Scientist: The target is a DUF2846 domain-containing protein from Gammaproteobacteria, or possibly one domain of it. The site is a patch of loops and neighbouring strands, and the binder is a helical minibinder of 68 residues.

Target sequence: MFKHFMMSAAALSFAVLSGCASVPMESPEKDQAFKSFSAPPQDQAGLYIFRDSMLGAALKKSVKIDGEVIGETAANTYFYRLITPGPHTLATESEFSDNLLELNAQGGKNHYVRQSIKMGLFVGGAKLTEVSEAEGQKAVAETKLAR

Starting binder: DEESEGSTPPARRFKRWVMRNLRRWLRENPGLSLEEVMDKYLRYLLKKYGGAVAAAASDILLRYLENQ

Here is the predicted structure of the unmutated complex.
């Protein structure tokens, strides 16, 4: 009973902050669980994709893994996905075409990718950059899990 | 003129205020990158003035970055 009320209250609290763009959010319990940064199974890799800046706060930007849209980010949000070890193409929405990041995922490890809002030639786009585990964990801890 | 770009006098004053304050924040934070300072400044604006002000300032700062 209390968990259901607390989860609803947490969702409402995020909505109060949405004078900026907002996206669907996961429960605080799932968010806390993924912030343990537990290693994935050896036959999988983990992928944290995060957006940890207020720059571009009015914008939602999509993220793709291997051509499949996994969702849209708002400021201070992240996703977590399990992916197969080996090469992957990550993409994020930009004005003309997606900006791509080639990632070589290592089995049993989590990878950390920052989405940054960047101005290209015309309108706000985004780009993806792999960061170190230490930098990624620090940044993800300051964001909230999006659905 | 700035009006041909769709700007109104209040919008031009707001943009000028945002940029003047950004320059001050840059001087006060010489060890941070431009984008890091912008992020800190936007978080301050969000807390002090709310989401509408922060979002409008964010758009101005993004457009400034594009012209760099």
């Amino acid at each position: 009973m209390f968990k259901h009320f607390m989860m609803s209250a947490a969702a409402l609290s995020f909505a109060v902050l949405s004078g900026c763009a907002s996206v669907p959010m996961e429960s605080p319990e799932k968010d806390q669980a993924f912030k343990s940064f537990s290693a994935p199974p050896q036959d999988q890799a983990g992928l944290y994709i995060f957006r940890d800046s207020m720059l571009g706060a009015a914008l939602k930007k999509s993220v793709k893994i291997d051509g499949e849209v996994i969702g849209e980010t708002a400021a201070n949000t992240y996703f977590y996905r399990l992916i197969t070890p080996g090469p992957h193409t990550l993409a994020t929405e930009s004005e003309f075409s997606d900006n791509l990041l080639e990632l070589n995922a290592q089995g049993g490890k989590n990878h950390y990718v920052r989405q940054s809002i960047k101005m290209g030639l015309f309108v706000g786009g985004a780009k993806l950059t792999e960061v170190s585990e230490a930098e990624g964990q620090k940044a993800v801890a300051e964001t909230k899990l999006a659905r | 003129d700035e009006e041909s770009e769709g700007s109104t006098p209040p919008a031009r004053r707001f943009k000028r205020w945002v940029m003047r304050n950004l320059r001050r924040w840059l001087r006060e934070n010489p060890g941070l990158s431009l984008e890091e300072v912008m992020d800190k400044y936007l978080r301050y604006l969000l807390k002090k003035y709310g989401g509408a002000v922060a979002a409008a300032a964010s758009d101005i700062l993004l457009r400034y970055l594009e012209n760099q």

Colleague: All structures and binding outcomes here are computed, not measured. Each design is made from, and compared with, the best so far, which we call the parent.

Scientist: Does M38F leave the binder's affinity intact?

Colleague: No, predicted affinity drops sharply. Met38, in the binder's second helix, rests against target Leu55. With phenylalanine there, no reliable binding arrangement emerges. A rigid ring probably needs more room than this spot offers.

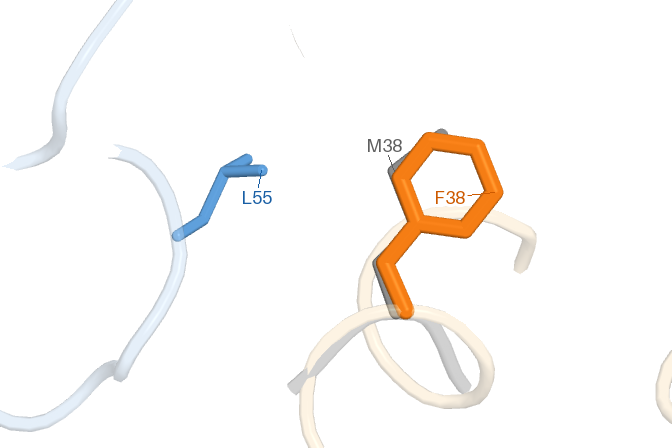
The M38F swap by target Leu55, with the old side chain gray, the new one orange and the target blue. In every panel, a dashed line is a polar contact in that particular model; some don't hold up in repeat predictions, and the text doesn't count them.

Scientist: Suppose L42F+R43H+L46Y+L65F were present. Would this be a poorer binder?

Colleague: Yes, a far poorer one is predicted, with no dependable placement. In the parent, binder Leu42, Leu46 and Leu65 cover target Met54 and Leu55, while binder Arg43 touches Met54 and hydrogen-bonds to target Asn76 and the Asp52 backbone. The rings may crowd this patch, but no single swap can be blamed.

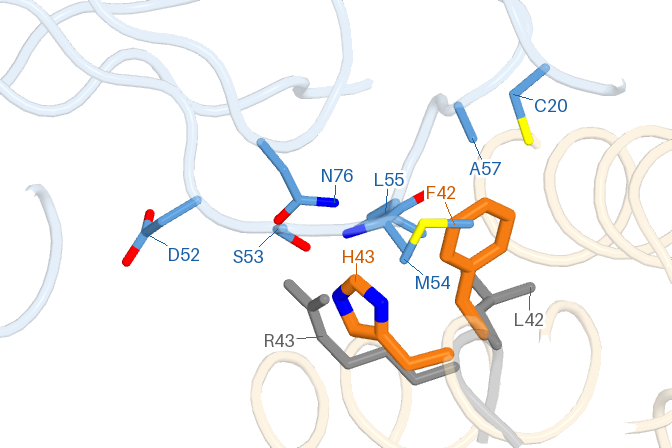
L42F and R43H near target Asp52, Met54, Leu55 and Asn76.

Scientist: Is Y49R bad news for binding?

Colleague: No, good news: predicted binding rises, and this becomes the parent. Neither tyrosine nor arginine at this second-helix position keeps a contact with the target. Elsewhere, binder Glu35 now leans on target Leu55, but the contacts don't really explain the gain.

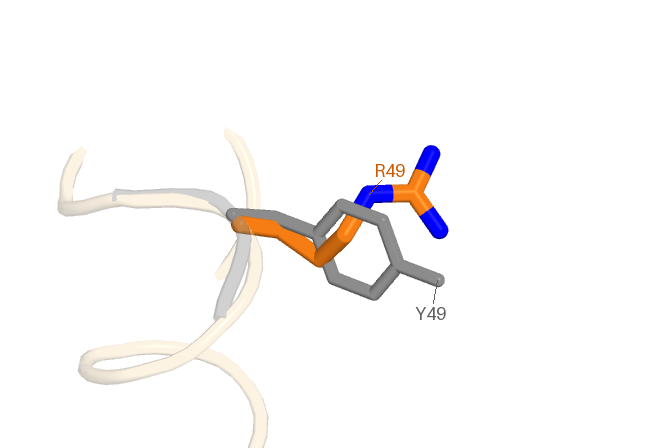
Y49R, with no target residue near enough to be drawn.

Scientist: How would L46F+G51P+R63P+E66Q change the interaction?

Colleague: It is predicted to weaken it greatly, leaving the binder's position uncertain. Binder Leu46 normally meets target Met54. In the third helix, Gly51 grazes the target loop from Ser18 to Cys20, Arg63 lies against target Met119, and Glu66 hydrogen-bonds to that methionine's backbone. Proline inside a helix breaks its hydrogen bonding, making R63P a suspect, though an unproven one.

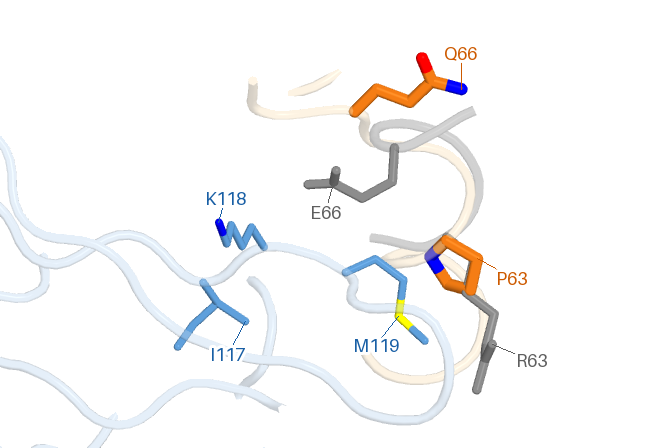
E66Q and R63P beside target Ile117, Lys118 and Met119.

Scientist: Does affinity survive M38L+L42E+L46V+D59Y?

Colleague: No, computed affinity falls steeply, and no convincing complex forms. Binder Met38, Leu42 and Leu46 give target Met54 and Leu55 a hydrophobic surface, while binder Asp59 only brushes target Met119. Burying a charge at position 42 could be costly, though the other swaps may contribute.

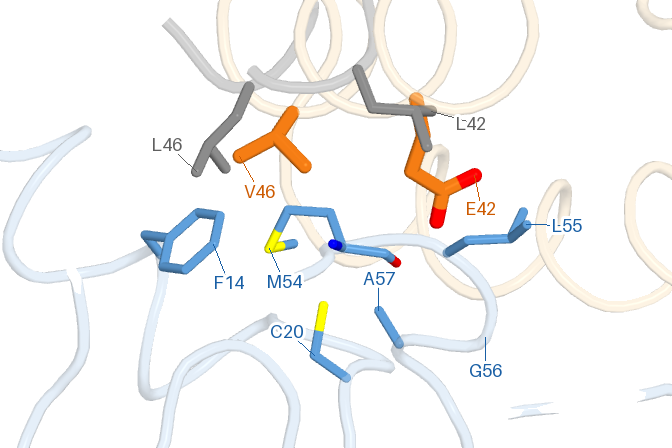
L42E and L46V around target Met54 and Leu55.

Scientist: Suppose the design carried L42F+A55G+R63Q+E66R. Would it bind less well?

Colleague: Yes, much less well in the prediction, which finds no trustworthy fit. In the parent, binder Leu42 contacts target Met54 and Leu55, binder Ala55 sits on target Gly19, and binder Arg63 and Glu66 meet target Met119. Glycine may loosen the helix, and arginine at 66 may repel target Lys118, but these effects can't be separated.

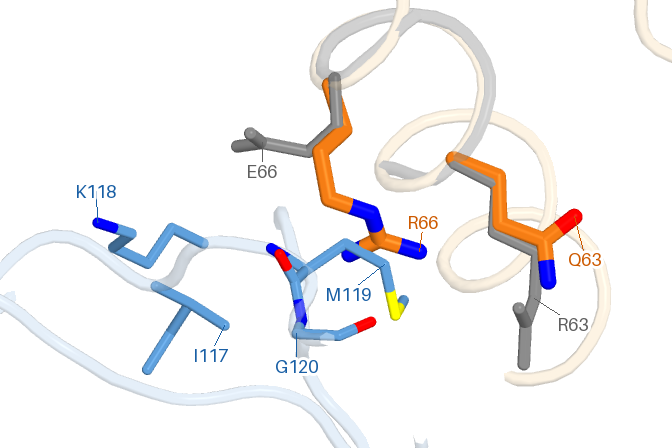
E66R and R63Q alongside target Ile117 through Gly120.

Scientist: Frankly, is A55V bad news?

Colleague: Yes, predicted binding suffers badly. Binder Ala55, in the third helix, fits against target Gly19, whereas valine loses that contact and only skims target Cys20. Valine branches right beside the backbone, which may keep the helix from settling against this loop.

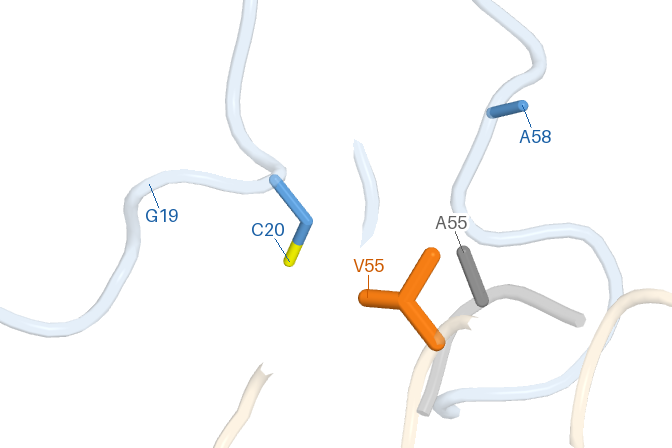
A55V near target Gly19, Cys20 and Ala58.

Scientist: What would D39E+G51A+A52D+L61I do to the interaction?

Colleague: It is expected to weaken it severely, with no clear bound arrangement. Binder Asp39, in the second helix, hydrogen-bonds to the backbone of target Met54. Binder Gly51 and Ala52 lightly touch the target's Ser18 loop, and binder Leu61 just reaches target Leu55. Glutamate's extra length might spoil the hydrogen bond, but that swap isn't isolated.

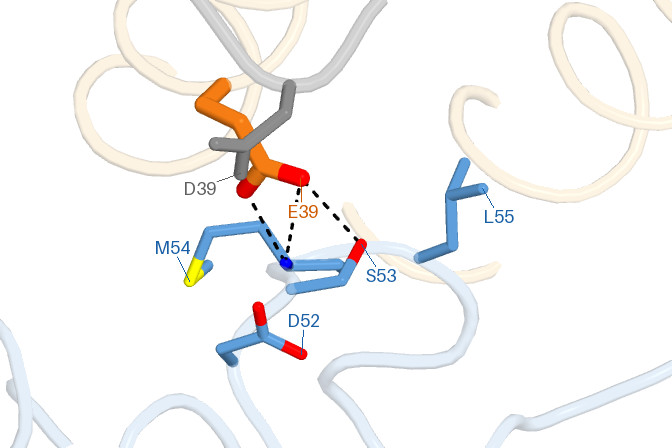
D39E beside target Asp52 through Leu55.

Scientist: Does E35K+L42F+A52G+E66L leave affinity intact?

Colleague: No, modelled affinity plunges, and the placement becomes unreliable. In the parent, binder Glu35 and Leu42 touch target Leu55, binder Ala52 grazes target Ser18, and binder Glu66 meets target Lys118 and Met119. Lysine at 35 may repel Lys118, its salt-bridge partner in the starting design. L42F also recurs in poor designs, though never alone.

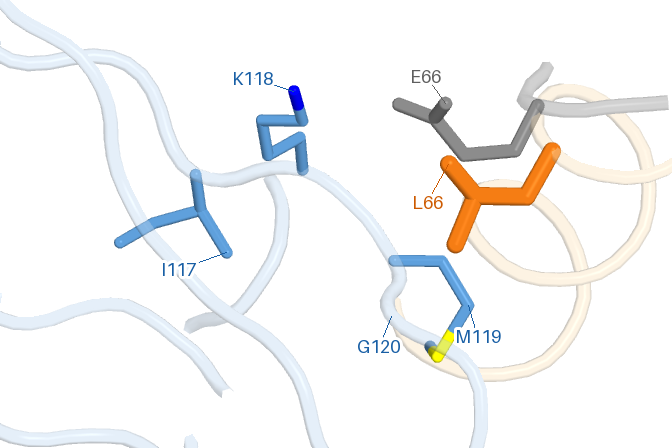
E66L next to target Ile117 through Gly120.

Scientist: Suppose E28A+M38A+Y64W+E66A were present. Would the binder be poorer?

Colleague: No, it is predicted to be better, and it becomes the parent, keeping Y49R. Binder Ala38 only brushes target Leu55, where methionine fitted closely. Binder Ala66 still touches target Met119 but gives up the backbone hydrogen bond and the contact with target Lys118, which regains its salt bridge to binder Glu35. Removing Glu66 perhaps frees that lysine. Binder positions 28 and 64, in the first and third helices, make no lasting target contact before or after. The credit belongs to the set.

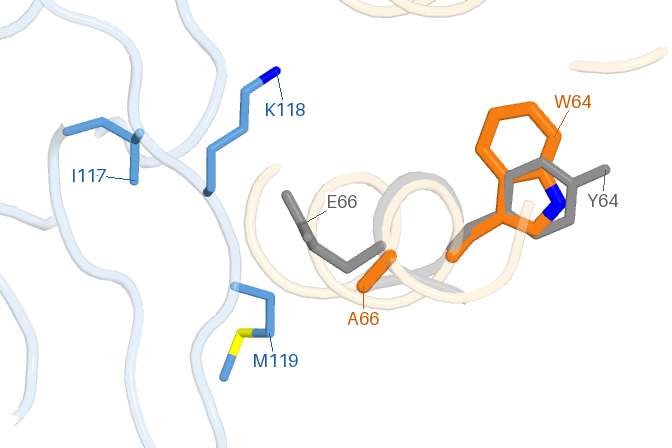
E66A and Y64W with target Ile117, Lys118 and Met119.

Scientist: Is A55I bad news for binding?

Colleague: Yes, computed binding suffers. Isoleucine keeps alanine's contacts with target Gly19 and Cys20 and adds target Ala57 and Ala58, but binder Ala52 loses a backbone hydrogen bond to target Ser18. Branching may again disturb the fit against this loop. Size alone isn't the explanation, since the smaller valine costs more, albeit in a different parent.

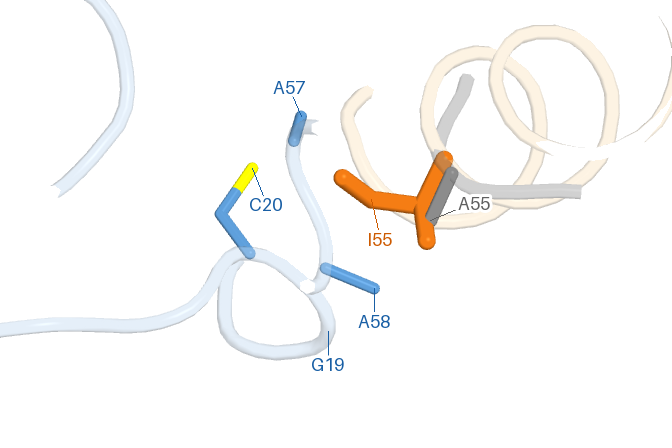
A55I among target Gly19, Cys20, Ala57 and Ala58.

Scientist: How would K47L change the interaction?

Colleague: It likely wouldn't change it, according to the prediction. Neither lysine nor leucine at this second-helix position holds a contact with the target, so the charge seems dispensable. The parent keeps Lys47.

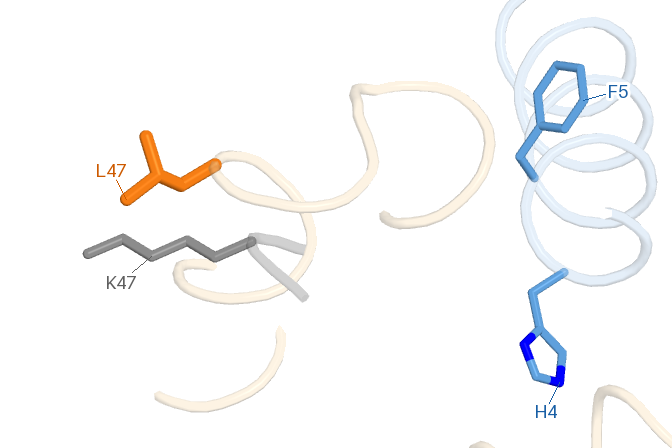
K47L with target His4 and Phe5.

Scientist: Does affinity hold up with L62F?

Colleague: No, predicted affinity falls a long way. Binder Leu62, in the third helix, nestles against target Ile117 and Met119 on a strand, and phenylalanine leaves no credible complex. Both side chains are hydrophobic, so size and shape probably make the difference.

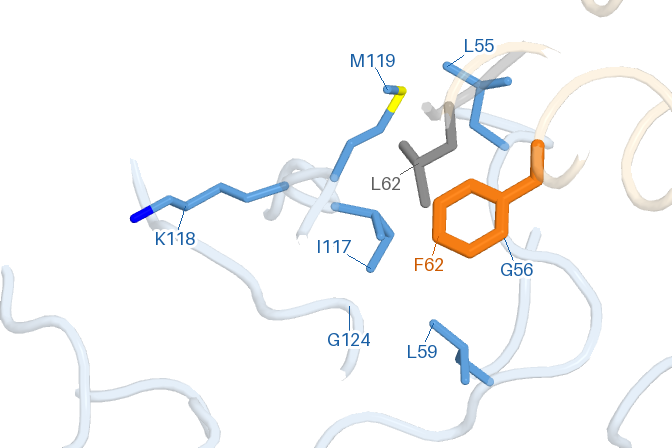
L62F amid target Leu55, Ile117 and Met119.

Scientist: Suppose R43H were the only swap. Would that make a poorer binder?

Colleague: Yes, a far poorer one is expected. Histidine still touches target Met54, keeps a hydrogen bond to target Asn76 and adds contact with target Ser53. However, arginine's hydrogen bond to the backbone of target Asp52 is gone. That suggests arginine's reach, and perhaps its charge, matters here.

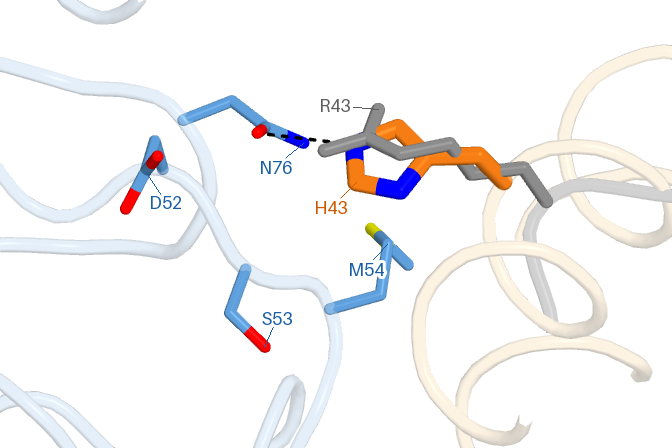
R43H near target Asp52, Ser53, Met54 and Asn76.

Scientist: Is K47Y bad news, then?

Colleague: No, it's neutral news: predicted binding is about the same, and the parent stays. Like lysine, tyrosine finds no persistent partner on the target.

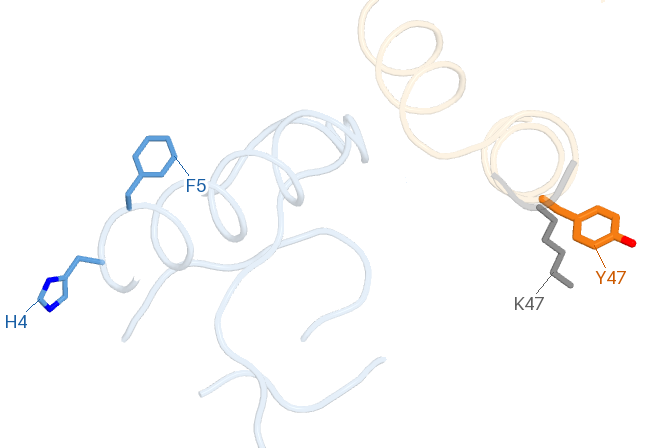
K47Y with target His4 and Phe5.

Scientist: How would K48L+G51S+S58F+L65Y affect the interaction?

Colleague: It would weaken the modelled interaction drastically, leaving no well-defined fit. Binder Ser58, in the third helix, hydrogen-bonds to the target backbone at Met54, Gly56 and Ala57. Phenylalanine is much larger and has no hydroxyl, so it is a plausible cause, though not an isolated one. Binder Leu65 also rests on target Leu55, binder Gly51 skims target Ser18 and Cys20, and binder Lys48 has no regular contact.

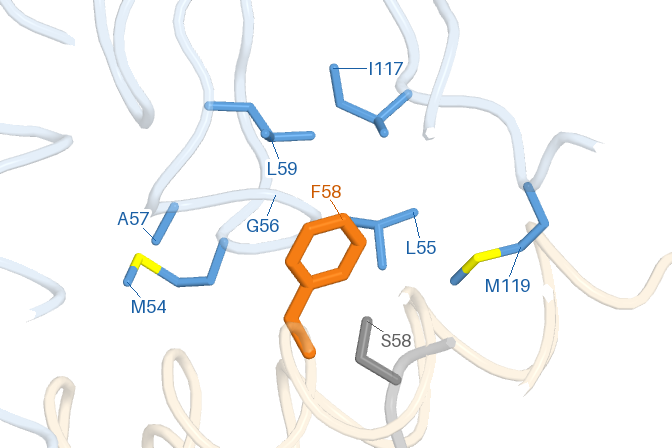
S58F beside target Met54, Leu55, Gly56 and Ala57.

Scientist: Does G6Y+N21H+R49Y+A66N leave affinity intact?

Colleague: No, predicted affinity drops. Binder Asn66 touches target Met119 just as alanine does. Binder positions 6, in a loop, 21, in the first helix, and 49 have no stable target contact either way. The backbone hydrogen bond between binder Ala52 and target Ser18 disappears. Undoing Y49R may contribute, but the local contacts don't explain the loss.

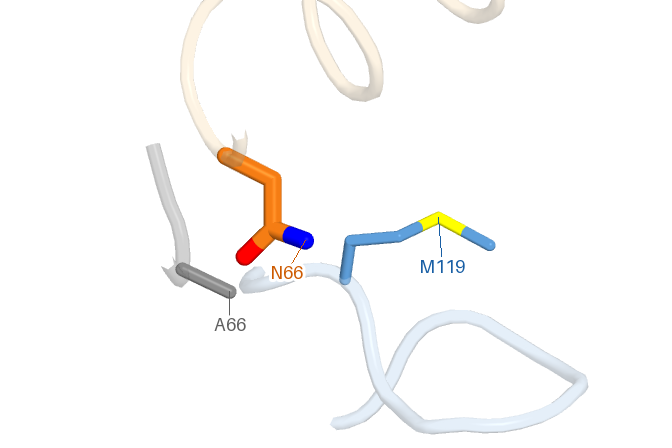
A66N next to target Met119.

Scientist: Suppose K47P were present. Would binding be poorer?

Colleague: No, it is predicted to be about as good as before, so the parent stays. Neither residue engages the target consistently. Proline often disrupts helices, and the contacts don't say why it is tolerated here.

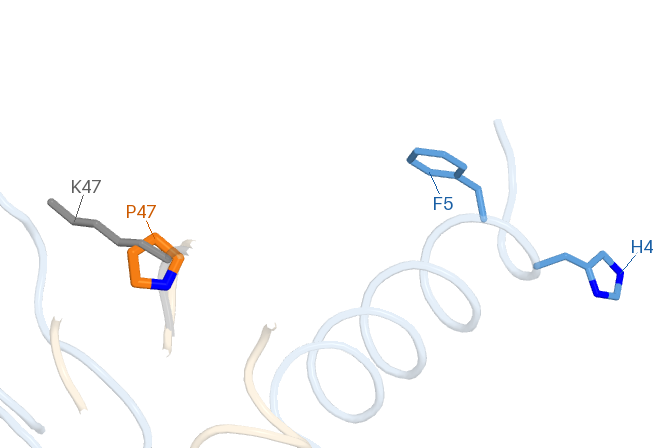
K47P with target His4 and Phe5.

Scientist: Is R43N bad news for binding?

Colleague: Yes, predicted binding suffers heavily. Asparagine only grazes target Asn76, losing arginine's hydrogen bonds to target Asp52 and Asn76 and its contact with target Met54. Binder Ala52 also loses its bond to target Ser18. As with histidine, the side chain seems too short.

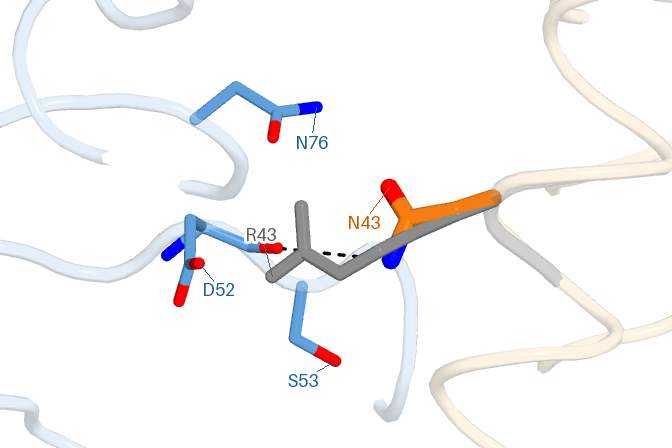
R43N near target Asp52, Ser53 and Asn76.

Scientist: Which design comes out best overall?

Colleague: The one carrying E28A+M38A+Y49R+Y64W+E66A. It is predicted to bind far better than the starting design, with a confidently modelled interface.

Final binder: DEESEGSTPPARRFKRWVMRNLRRWLRANPGLSLEEVADKYLRYLLKKRGGAVAAAASDILLRWLANQ

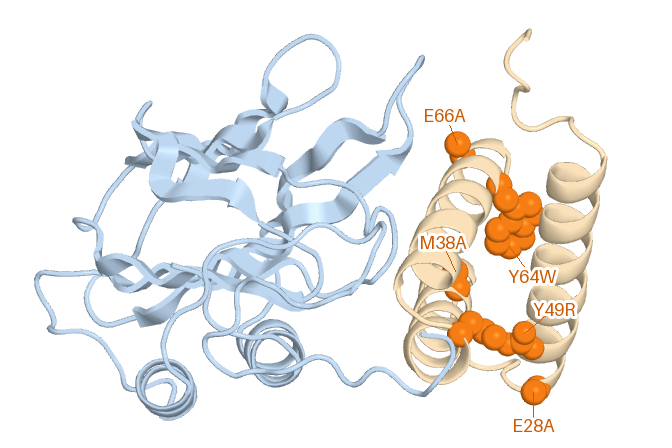
The whole final complex, with the target pale blue, the binder pale orange and side chains that differ from the start as orange spheres.

Scientist: So what does this target want from a binder?

Colleague: The predictions favor a closely fitted aliphatic surface on the binder's second and third helices. Leucines at 42, 46 and 65 cover target Met54 and Leu55, binder Leu62 meets target Ile117 and Met119, and binder Arg63 and Ala66 add contact with that methionine.

Around this core, they favor polar side chains of particular lengths. Binder Arg43 spans target Asp52 and Asn76, binder Asp39 and Ser58 hydrogen-bond to the backbone of the target's Met54 loop, and binder Glu35 pairs with target Lys118. Alanines at binder positions 52 and 55 lie close against the target loop from Ser18 to Cys20.

The predictions also favor binder Arg49 and, as a group, Ala28, Ala38, Trp64 and Ala66, while position 47 accepts varied chemistry. They disfavor phenylalanine at 38 or 62, branched residues at 55 and shorter replacements for Arg43. Rings or charge at 42 and bulk at 58 look risky too, though that evidence comes only from combined swaps.